The starting design is a 79-residue minibinder against a putative pre-16S rRNA nuclease from Candidatus Dependentiae. Every structure and binding effect described here is computed, not measured.

Target: MPKIMALDLGDQWVGIALSDTSLIFAKPNTTVNINDIEEFLSNFIEKENIKEIVIGYPKTLRGTESEQTLKVLNWKSQVEKKFPEIKFVLWDERLSSKRAAALKPAKTKDEKLKSHAIAAAFILDSYLSFLSSRI

Starting design: MSKEDKELIEDLKELIKELEKSKNLAELLEKFAEKLVNKGGLSPRLRRFLRKVYFGFYFFNISKKELIKYFKEYIKEMQ

Modelled complex:
């Protein structure tokens, strides 16, 4: 089956995670600068045969859209135009981000970059769990 | 105990032996899960367990010894 990618979309950095071909496991992949993400996706989609990309997005506790949520929605609209064959899915990442932050405080730049990829893996794991519950 | 359960226990025991010998534990878990998916034998309970131990190994630094212990406990709970 095609692998699923997940994104932890930040203001400067985008965390990337990738599934296995059986859609069971979520693996952190890398972190890329937001300015390089479209070029990264163009290459990586072809390389890994990606058909679906999950984007974590925050909602307020009341379910209303925040400024950060609107940035994610705007970005999604832009990439859908560039990659029309890709299914982009918004996924509530509030629990996933909290779980990633609980692992270990990031103290260095390298640790902070890796934390973005870890957050993306938590987003993907949550989404894969949802998919398996529907089978 | 069903025939399917006996076969799964045998597969899990073989996986434990492979985990003891290998340095690429994530790849072994991925191949094992793929084998079960292809046979139609990956229960929801086992899927959740495999995801949990994989995530623990990858992100929480659980050791090979602890990973093998969790698989042995899973087998014990089946019996």
């Amino acid at each position: 089956m095609p692998k699923i990618m997940a994104l932890d979309l930040g203001d400067q950095w985008v965390g990337i995670a990738l599934s296995d071909t059986s859609l069971i496991f979520a693996k952190p992949n890398t972190t890329v600068n937001i300015n390089d993400i479209e070029e990264f996706l163009s290459n990586f989609i072809e390389k890994e045969n990606i058909k679906e990309i999950v984007i974590g997005y925050p909602k307020t506790l009341r379910g209303t859209e925040s400024e950060q949520t609107l940035k994610v929605l705007n970005w999604k609209s832009q990439v859908e135009k560039k990659f029309p064959e890709i299914k982009f899915v918004l996924w509530d990442e509030r629990l996933s981000s909290k779980r990633a932050a609980a692992l270990k405080p990031a103290k260095t730049k390298d640790e902070k970059l890796k934390s973005h990829a870890i957050a993306a893996a938590f987003i993907l794991d949550s989404y894969l769990s949802f998919l398996s519950s529907r089978i | 105990m069903s025939k399917e359960d006996k076969e799964l226990i045998e597969d899990l025991k073989e996986l434990i032996k492979e985990l003891e010998k290998s340095k690429n534990l994530a790849e072994l878990l991925e191949k094992f899960a793929e084998k079960l998916v292809n046979k139609g034998g990956l229960s929801p309970r086992l899927r959740r367990f495999l995801r949990k131990v994989y995530f623990g190994f990858y992100f929480f630094n659980i050791s090979k010894k602890e990973l093998i212990k969790y698989f042995k406990e899973y087998i014990k709970e089946m019996q």

Binder Glu30, Ala33, Leu42, Arg47, Leu50 and Tyr54 surround target loop residues Ile24 and Phe25, with Glu30 salt-bridging target Lys27. Along the binder's third helix, Arg51 reaches target Asp125 and Ser129, and Tyr58 rests on Lys27 and Pro28. Binder Phe55, Phe59 and Phe60 cover a hydrophobic patch including target Leu103, Ile118, Ala121 and Phe122.

Each design makes replacements in the binder and is compared with the baseline, the best design so far.

## Design 1

Binding under Ala33 to Arg and Arg47 to Tyr is predicted to be greatly impaired. Ala33 originally touches target Phe25, and Arg47 lies against Ile24 and Ser132. No reliable pose emerges. Arginine may crowd Phe25, but either replacement could be responsible.

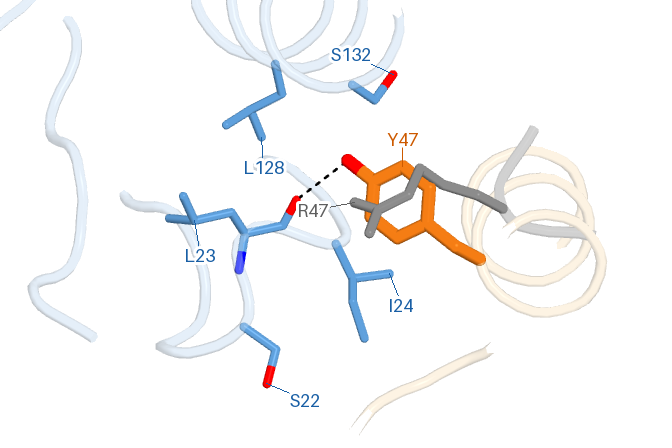
Arg47 to Tyr near target Ile24 and Ser132, with the old side chain gray, the new orange and target residues blue. In every panel, a dashed line is a polar contact in that particular model; only those that persist from model to model count as bonds in the text.

## Design 2

Following Asn38 to Arg, the modelled complex is about equally stable. Neither side chain on this part of the second helix steadily touches the target. The baseline stays.

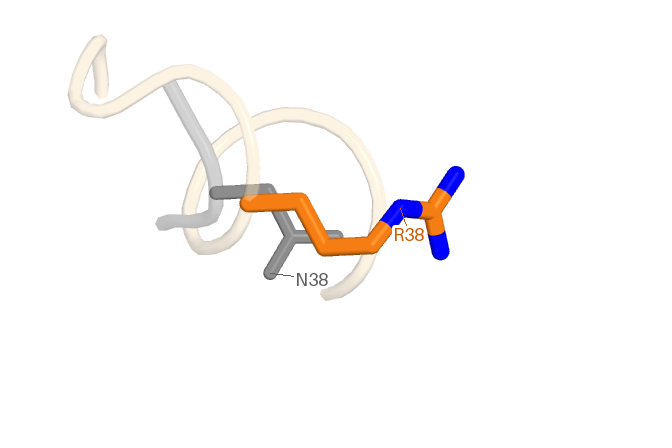
Asn38 to Arg, with no target residue close enough to draw.

## Design 3

Relative to the baseline, Leu42 to Ile with Arg51 to Glu strongly disfavors predicted complex formation. Both original residues touch target Ile24, and Arg51 also salt-bridges Asp125 and hydrogen-bonds Ser129. The variant has no dependable pose. Glutamate would plausibly repel Asp125, although its effect is not isolated.

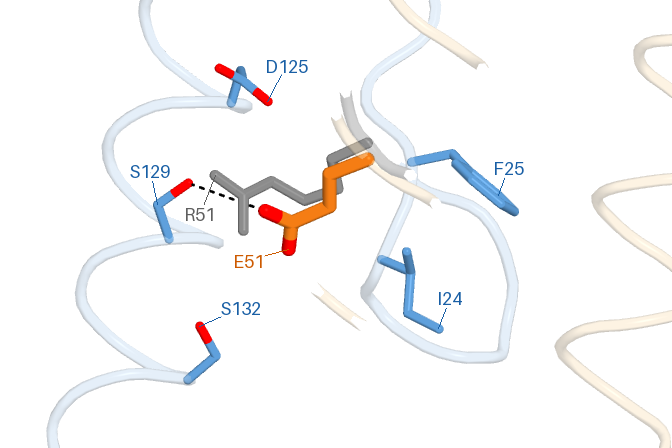
Arg51 to Glu near target Ile24, Asp125 and Ser129.

## Design 4

The variant with Ala26 to Met, Asn38 to Arg and Tyr54 to Phe gains predicted affinity. Phe54 keeps tyrosine's contacts with target Phe25 and Lys27, so the hydroxyl appears dispensable. Binder positions 26 and 38 make no steady contact before or after.

Elsewhere, binder Leu29 now meets target Phe25, Glu30 meets Asp20, and Glu34 hydrogen-bonds Thr21. The second helix may sit more snugly, but no single replacement earns the credit. This becomes the baseline.

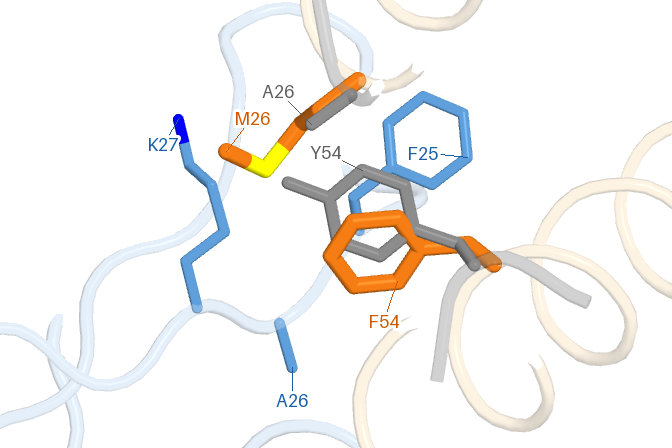
Tyr54 to Phe and Ala26 to Met, with target Phe25, Ala26 and Lys27.

## Design 5

Binding under Tyr58 to Gln is predicted to improve. Tyrosine's packing on target Pro28 gives way to a hydrogen bond with the backbone of target Ala26, while binder Arg51 picks up contact with Ile24. An amide likely suits this strand because it can satisfy an exposed backbone group. Gln58 joins the baseline.

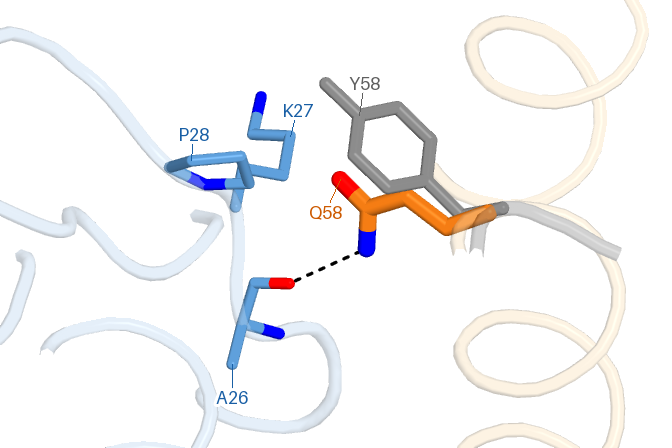
Tyr58 to Gln beside target Ala26, Lys27 and Pro28.

## Design 6

Following Lys23 to Asp, Ser43 to Met and Pro44 to Arg, the computed complex is less stable. Binder positions 23 and 43 remain out of steady contact. Pro44 rests on target Ile135, whereas arginine only grazes Ser132, Ser133 and Ile135. Serine and proline often help start a helix, so replacing them may unsettle the third.

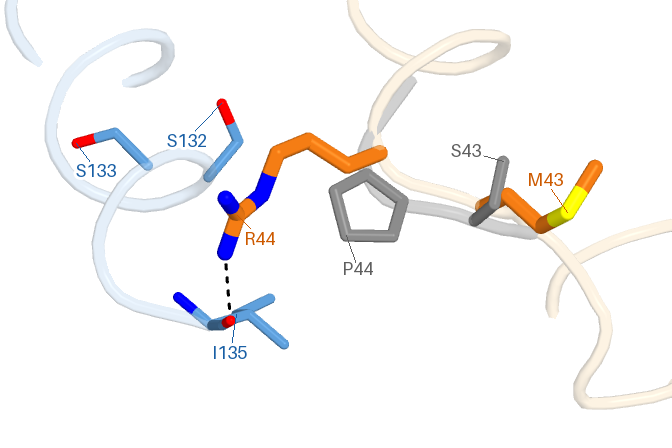
Pro44 to Arg and Ser43 to Met near target Ser132, Ser133 and Ile135.

## Design 7

Relative to the baseline, Glu30 to Ile seems to leave modelled complex formation unaffected. Isoleucine retains contact with target Asp20 and Phe25 but gives up Lys27 and the salt bridge. Hydrophobic packing may compensate, or the bridge may contribute little. The baseline keeps Glu30.

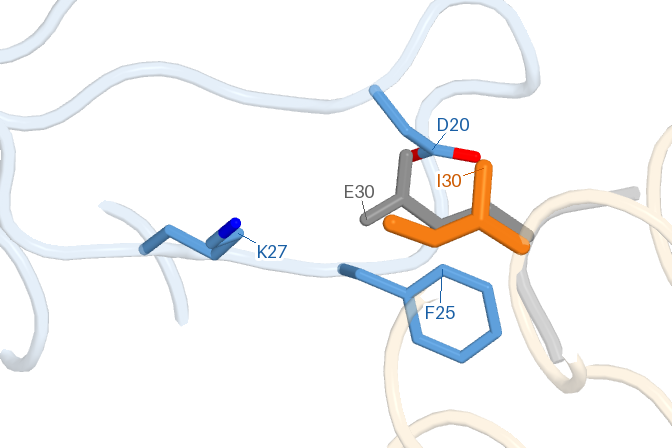
Glu30 to Ile beside target Asp20, Phe25 and Lys27.

## Design 8

The variant with Leu42 to Tyr, Arg47 to Ala and Phe60 to Ser roughly keeps its predicted affinity. Ala47 loses arginine's backbone hydrogen bonds to target Ser22 and Leu23, and Ser60 releases Leu103 and Phe122. Binder Arg51 also loses its bonds to Asp125 and Ser129.

In exchange, Tyr42 still touches target Ile24 and bonds to the Ser22 backbone, Arg51 bonds to the Ile24 backbone, and binder Val37 meets Met1 and Ser22. These gains may offset the losses. The baseline stands.

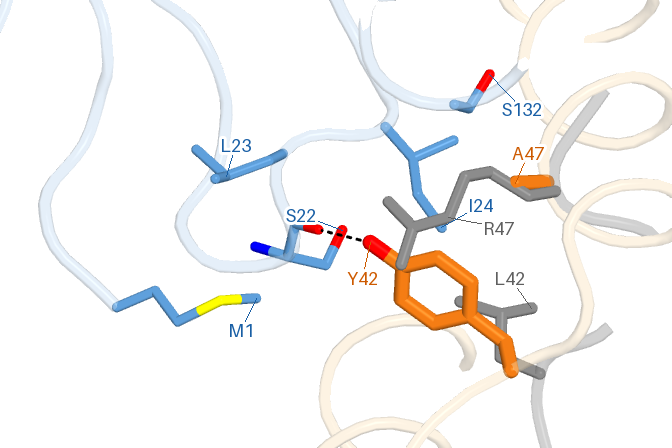
Arg47 to Ala and Leu42 to Tyr around target Ser22, Leu23 and Ile24.

## Design 9

Binding under Lys23 to Asp is predicted to be preserved. This binder loop position has no steady target contact with either charge. The result points to positions 43 and 44 for the loss in design 6. Lys23 stays.

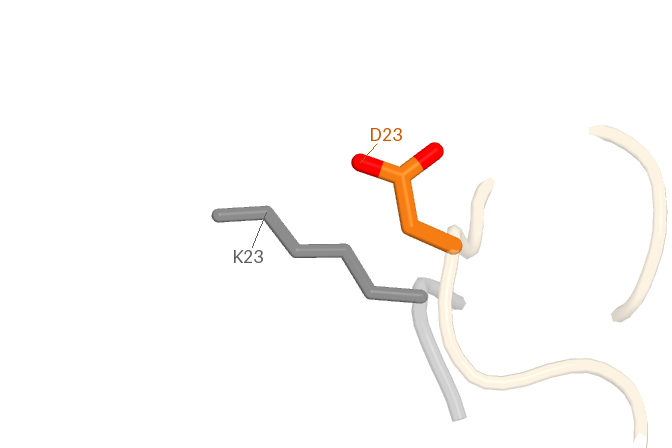
Lys23 to Asp, with no target residue within drawing range.

## Design 10

Following Arg51 to Gln and Phe60 to Val, the predicted complex is less stable. Gln51 touches target Ile24 and bonds to its backbone, but loses Asp125, Leu128 and Ser129. Val60 no longer holds Leu103 or Phe122, and binder Arg47 drops its bond to Ser22. The losses resemble those in design 8, perhaps with less compensation.

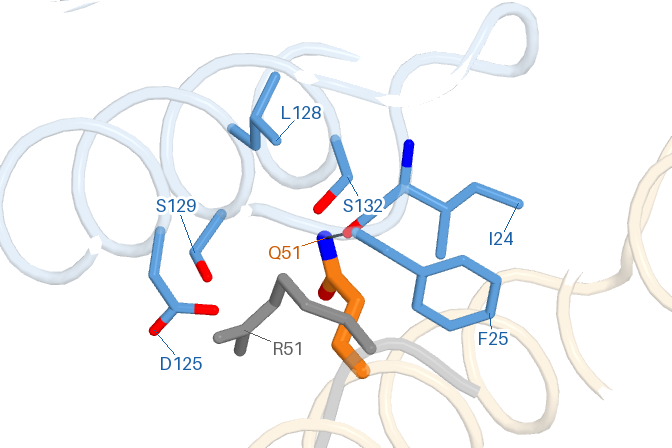
Arg51 to Gln near target Ile24, Asp125 and Ser129.

## Design 11

Relative to the baseline, Leu29 to Met with Glu30 to Ile favors predicted complex formation. Met29, like leucine, only brushes target Phe25. Ile30 keeps Phe25 while losing Asp20 and Lys27. Since Ile30 alone is neutral, the gain appears to need Met29, alone or in combination, though the contacts do not explain it. Both enter the baseline.

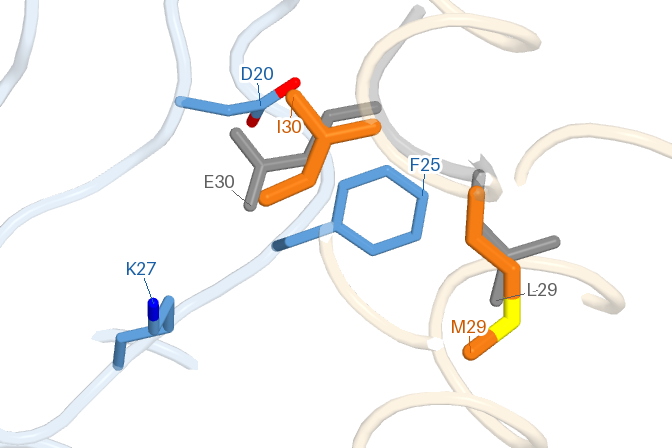
Glu30 to Ile and Leu29 to Met near target Asp20, Phe25 and Lys27.

## Design 12

The variant with Leu36 to Gln, Pro44 to Gln and Val53 to Asn loses much of its predicted affinity. Gln44 gains contact with target Ile135, while binder positions 36 and 53 have no steady partner before or after. Binder Arg51 trades its Ser129 bond for the Ile24 backbone, Phe59 loses Ala121, and Phe60 loses Phe122. Polar replacements may loosen the hydrophobic core that positions these residues.

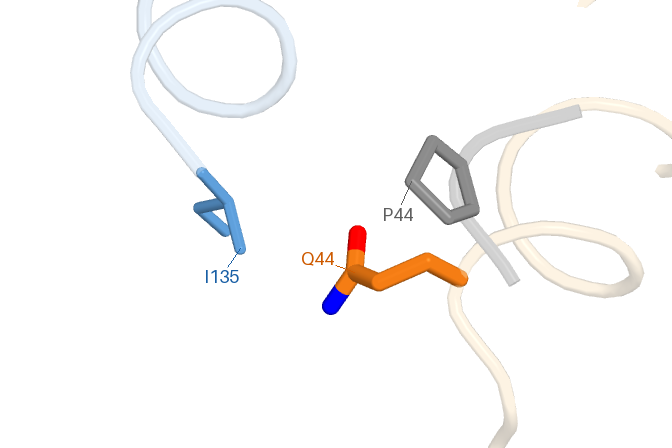
Pro44 to Gln beside target Ile135.

## Design 13

Binding under Leu25 to Ile, Arg45 to Lys and Leu67 to Val is predicted to be preserved. All are conservative replacements without steady target contact. Binder Met29 settles onto target Phe25 with no evident benefit, and the baseline remains.

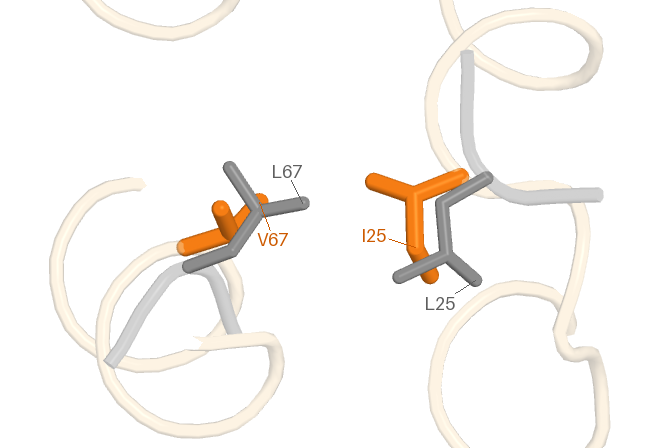
Leu25 to Ile and Leu67 to Val, with no target residue near enough to show.

## Design 14

Following Glu4 to Ala and Glu7 to Lys, the modelled complex is about equally stable. Both lie on the first helix without steady target contact, so their charge probably matters little. Neither is carried forward.

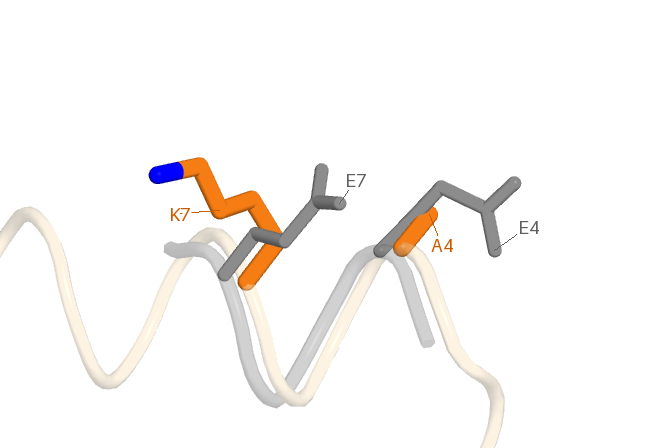
Glu4 to Ala and Glu7 to Lys, with no target residue close enough to draw.

## Design 15

Relative to the baseline, Val37 to Pro with Lys65 to Glu strongly disfavors predicted complex formation. Val37 only skims target Met1 and Ser22, and Lys65 has no steady partner, yet the variant finds no convincing pose. Proline lacks a backbone amide hydrogen and may distort the second helix, though Glu65 could contribute.

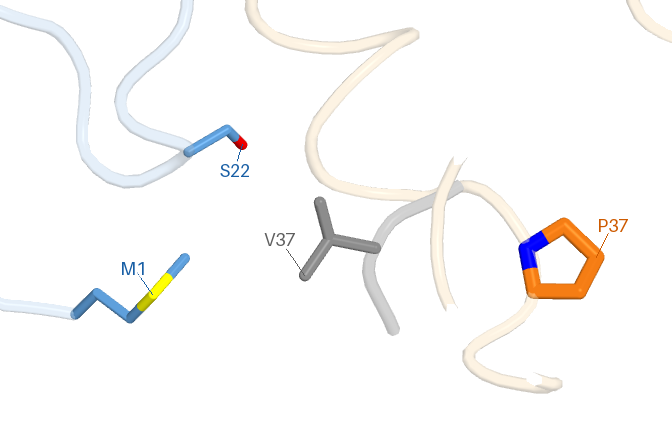
Val37 to Pro, laid onto the baseline pose, near target Met1 and Ser22.

## Design 16

The variant with Leu50 to Phe, Arg51 to Val and Phe54 to Tyr loses predicted affinity sharply, and its pose is uncertain. Leu50 and Phe54 both lie against target Phe25, where a larger residue at 50 might clash. Valine cannot reproduce arginine's bonds to Asp125 and Ser129. Tyr54 is compatible with the starting pose, making it the weaker suspect.

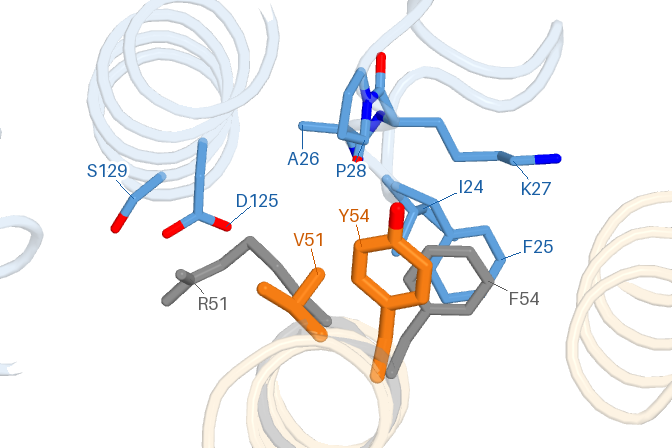
Arg51 to Val and Phe54 to Tyr, laid onto the baseline pose, near target Phe25, Lys27, Asp125 and Ser129.

## Design 17

Binding under Val37 to His, Arg47 to Asn and Gln58 to Glu is predicted to be greatly impaired, with no trustworthy pose. Histidine adds bulk near target Met1 and Ser22. Asparagine may fall short of the Ser22 and Leu23 backbone, although design 8 tolerates alanine there alongside Tyr42. Glutamate, unable to donate a hydrogen bond, may lose target Ala26. These effects cannot be separated.

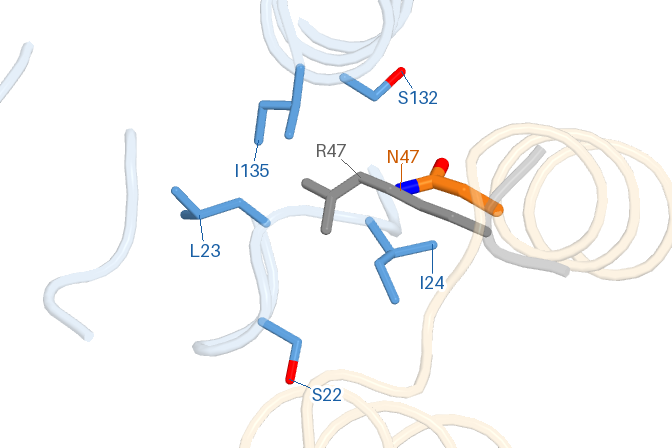
Arg47 to Asn near target Ser22, Leu23, Ile24 and Ser132.

## What the target wants

Design 11 is the best overall, with far better predicted binding than the start and a confidently modelled interface. It carries Met26, Met29, Ile30, Arg38, Phe54 and Gln58.

Final design: MSKEDKELIEDLKELIKELEKSKNLMELMIKFAEKLVRKGGLSPRLRRFLRKVFFGFQFFNISKKELIKYFKEYIKEMQ

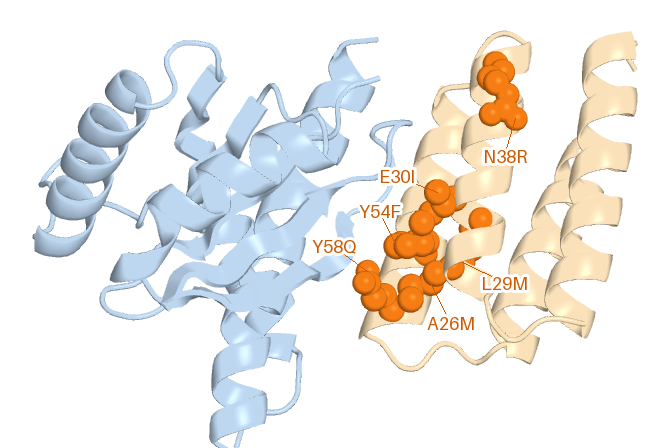
The final complex, with the target pale blue, the binder pale orange and side chains differing from the start as orange spheres.

The predictions favor a hydrophobic cradle for target Ile24 and Phe25, built from binder Ile30, Ala33, Leu42, Leu50 and Phe54, with Met29 alongside. Aromatic Phe55 and Phe59 cover the patch around target Ala121 and Phe122, while Phe60 appears more negotiable.

They also favor well-placed polar groups: binder Gln58 for the target Ala26 backbone, Glu34 for Thr21, Arg51 for Asp125 and Ser129, and Arg47 for the Ser22 and Leu23 backbone, where Tyr42 may partly substitute. The salt bridge to target Lys27 appears optional.

The predictions caution against replacing binder Arg51 or Pro44, adding bulk at 33 or 50, putting proline in the second helix, and making positions 36 and 53 polar. Each warning comes from combined replacements, so individual blame remains an inference.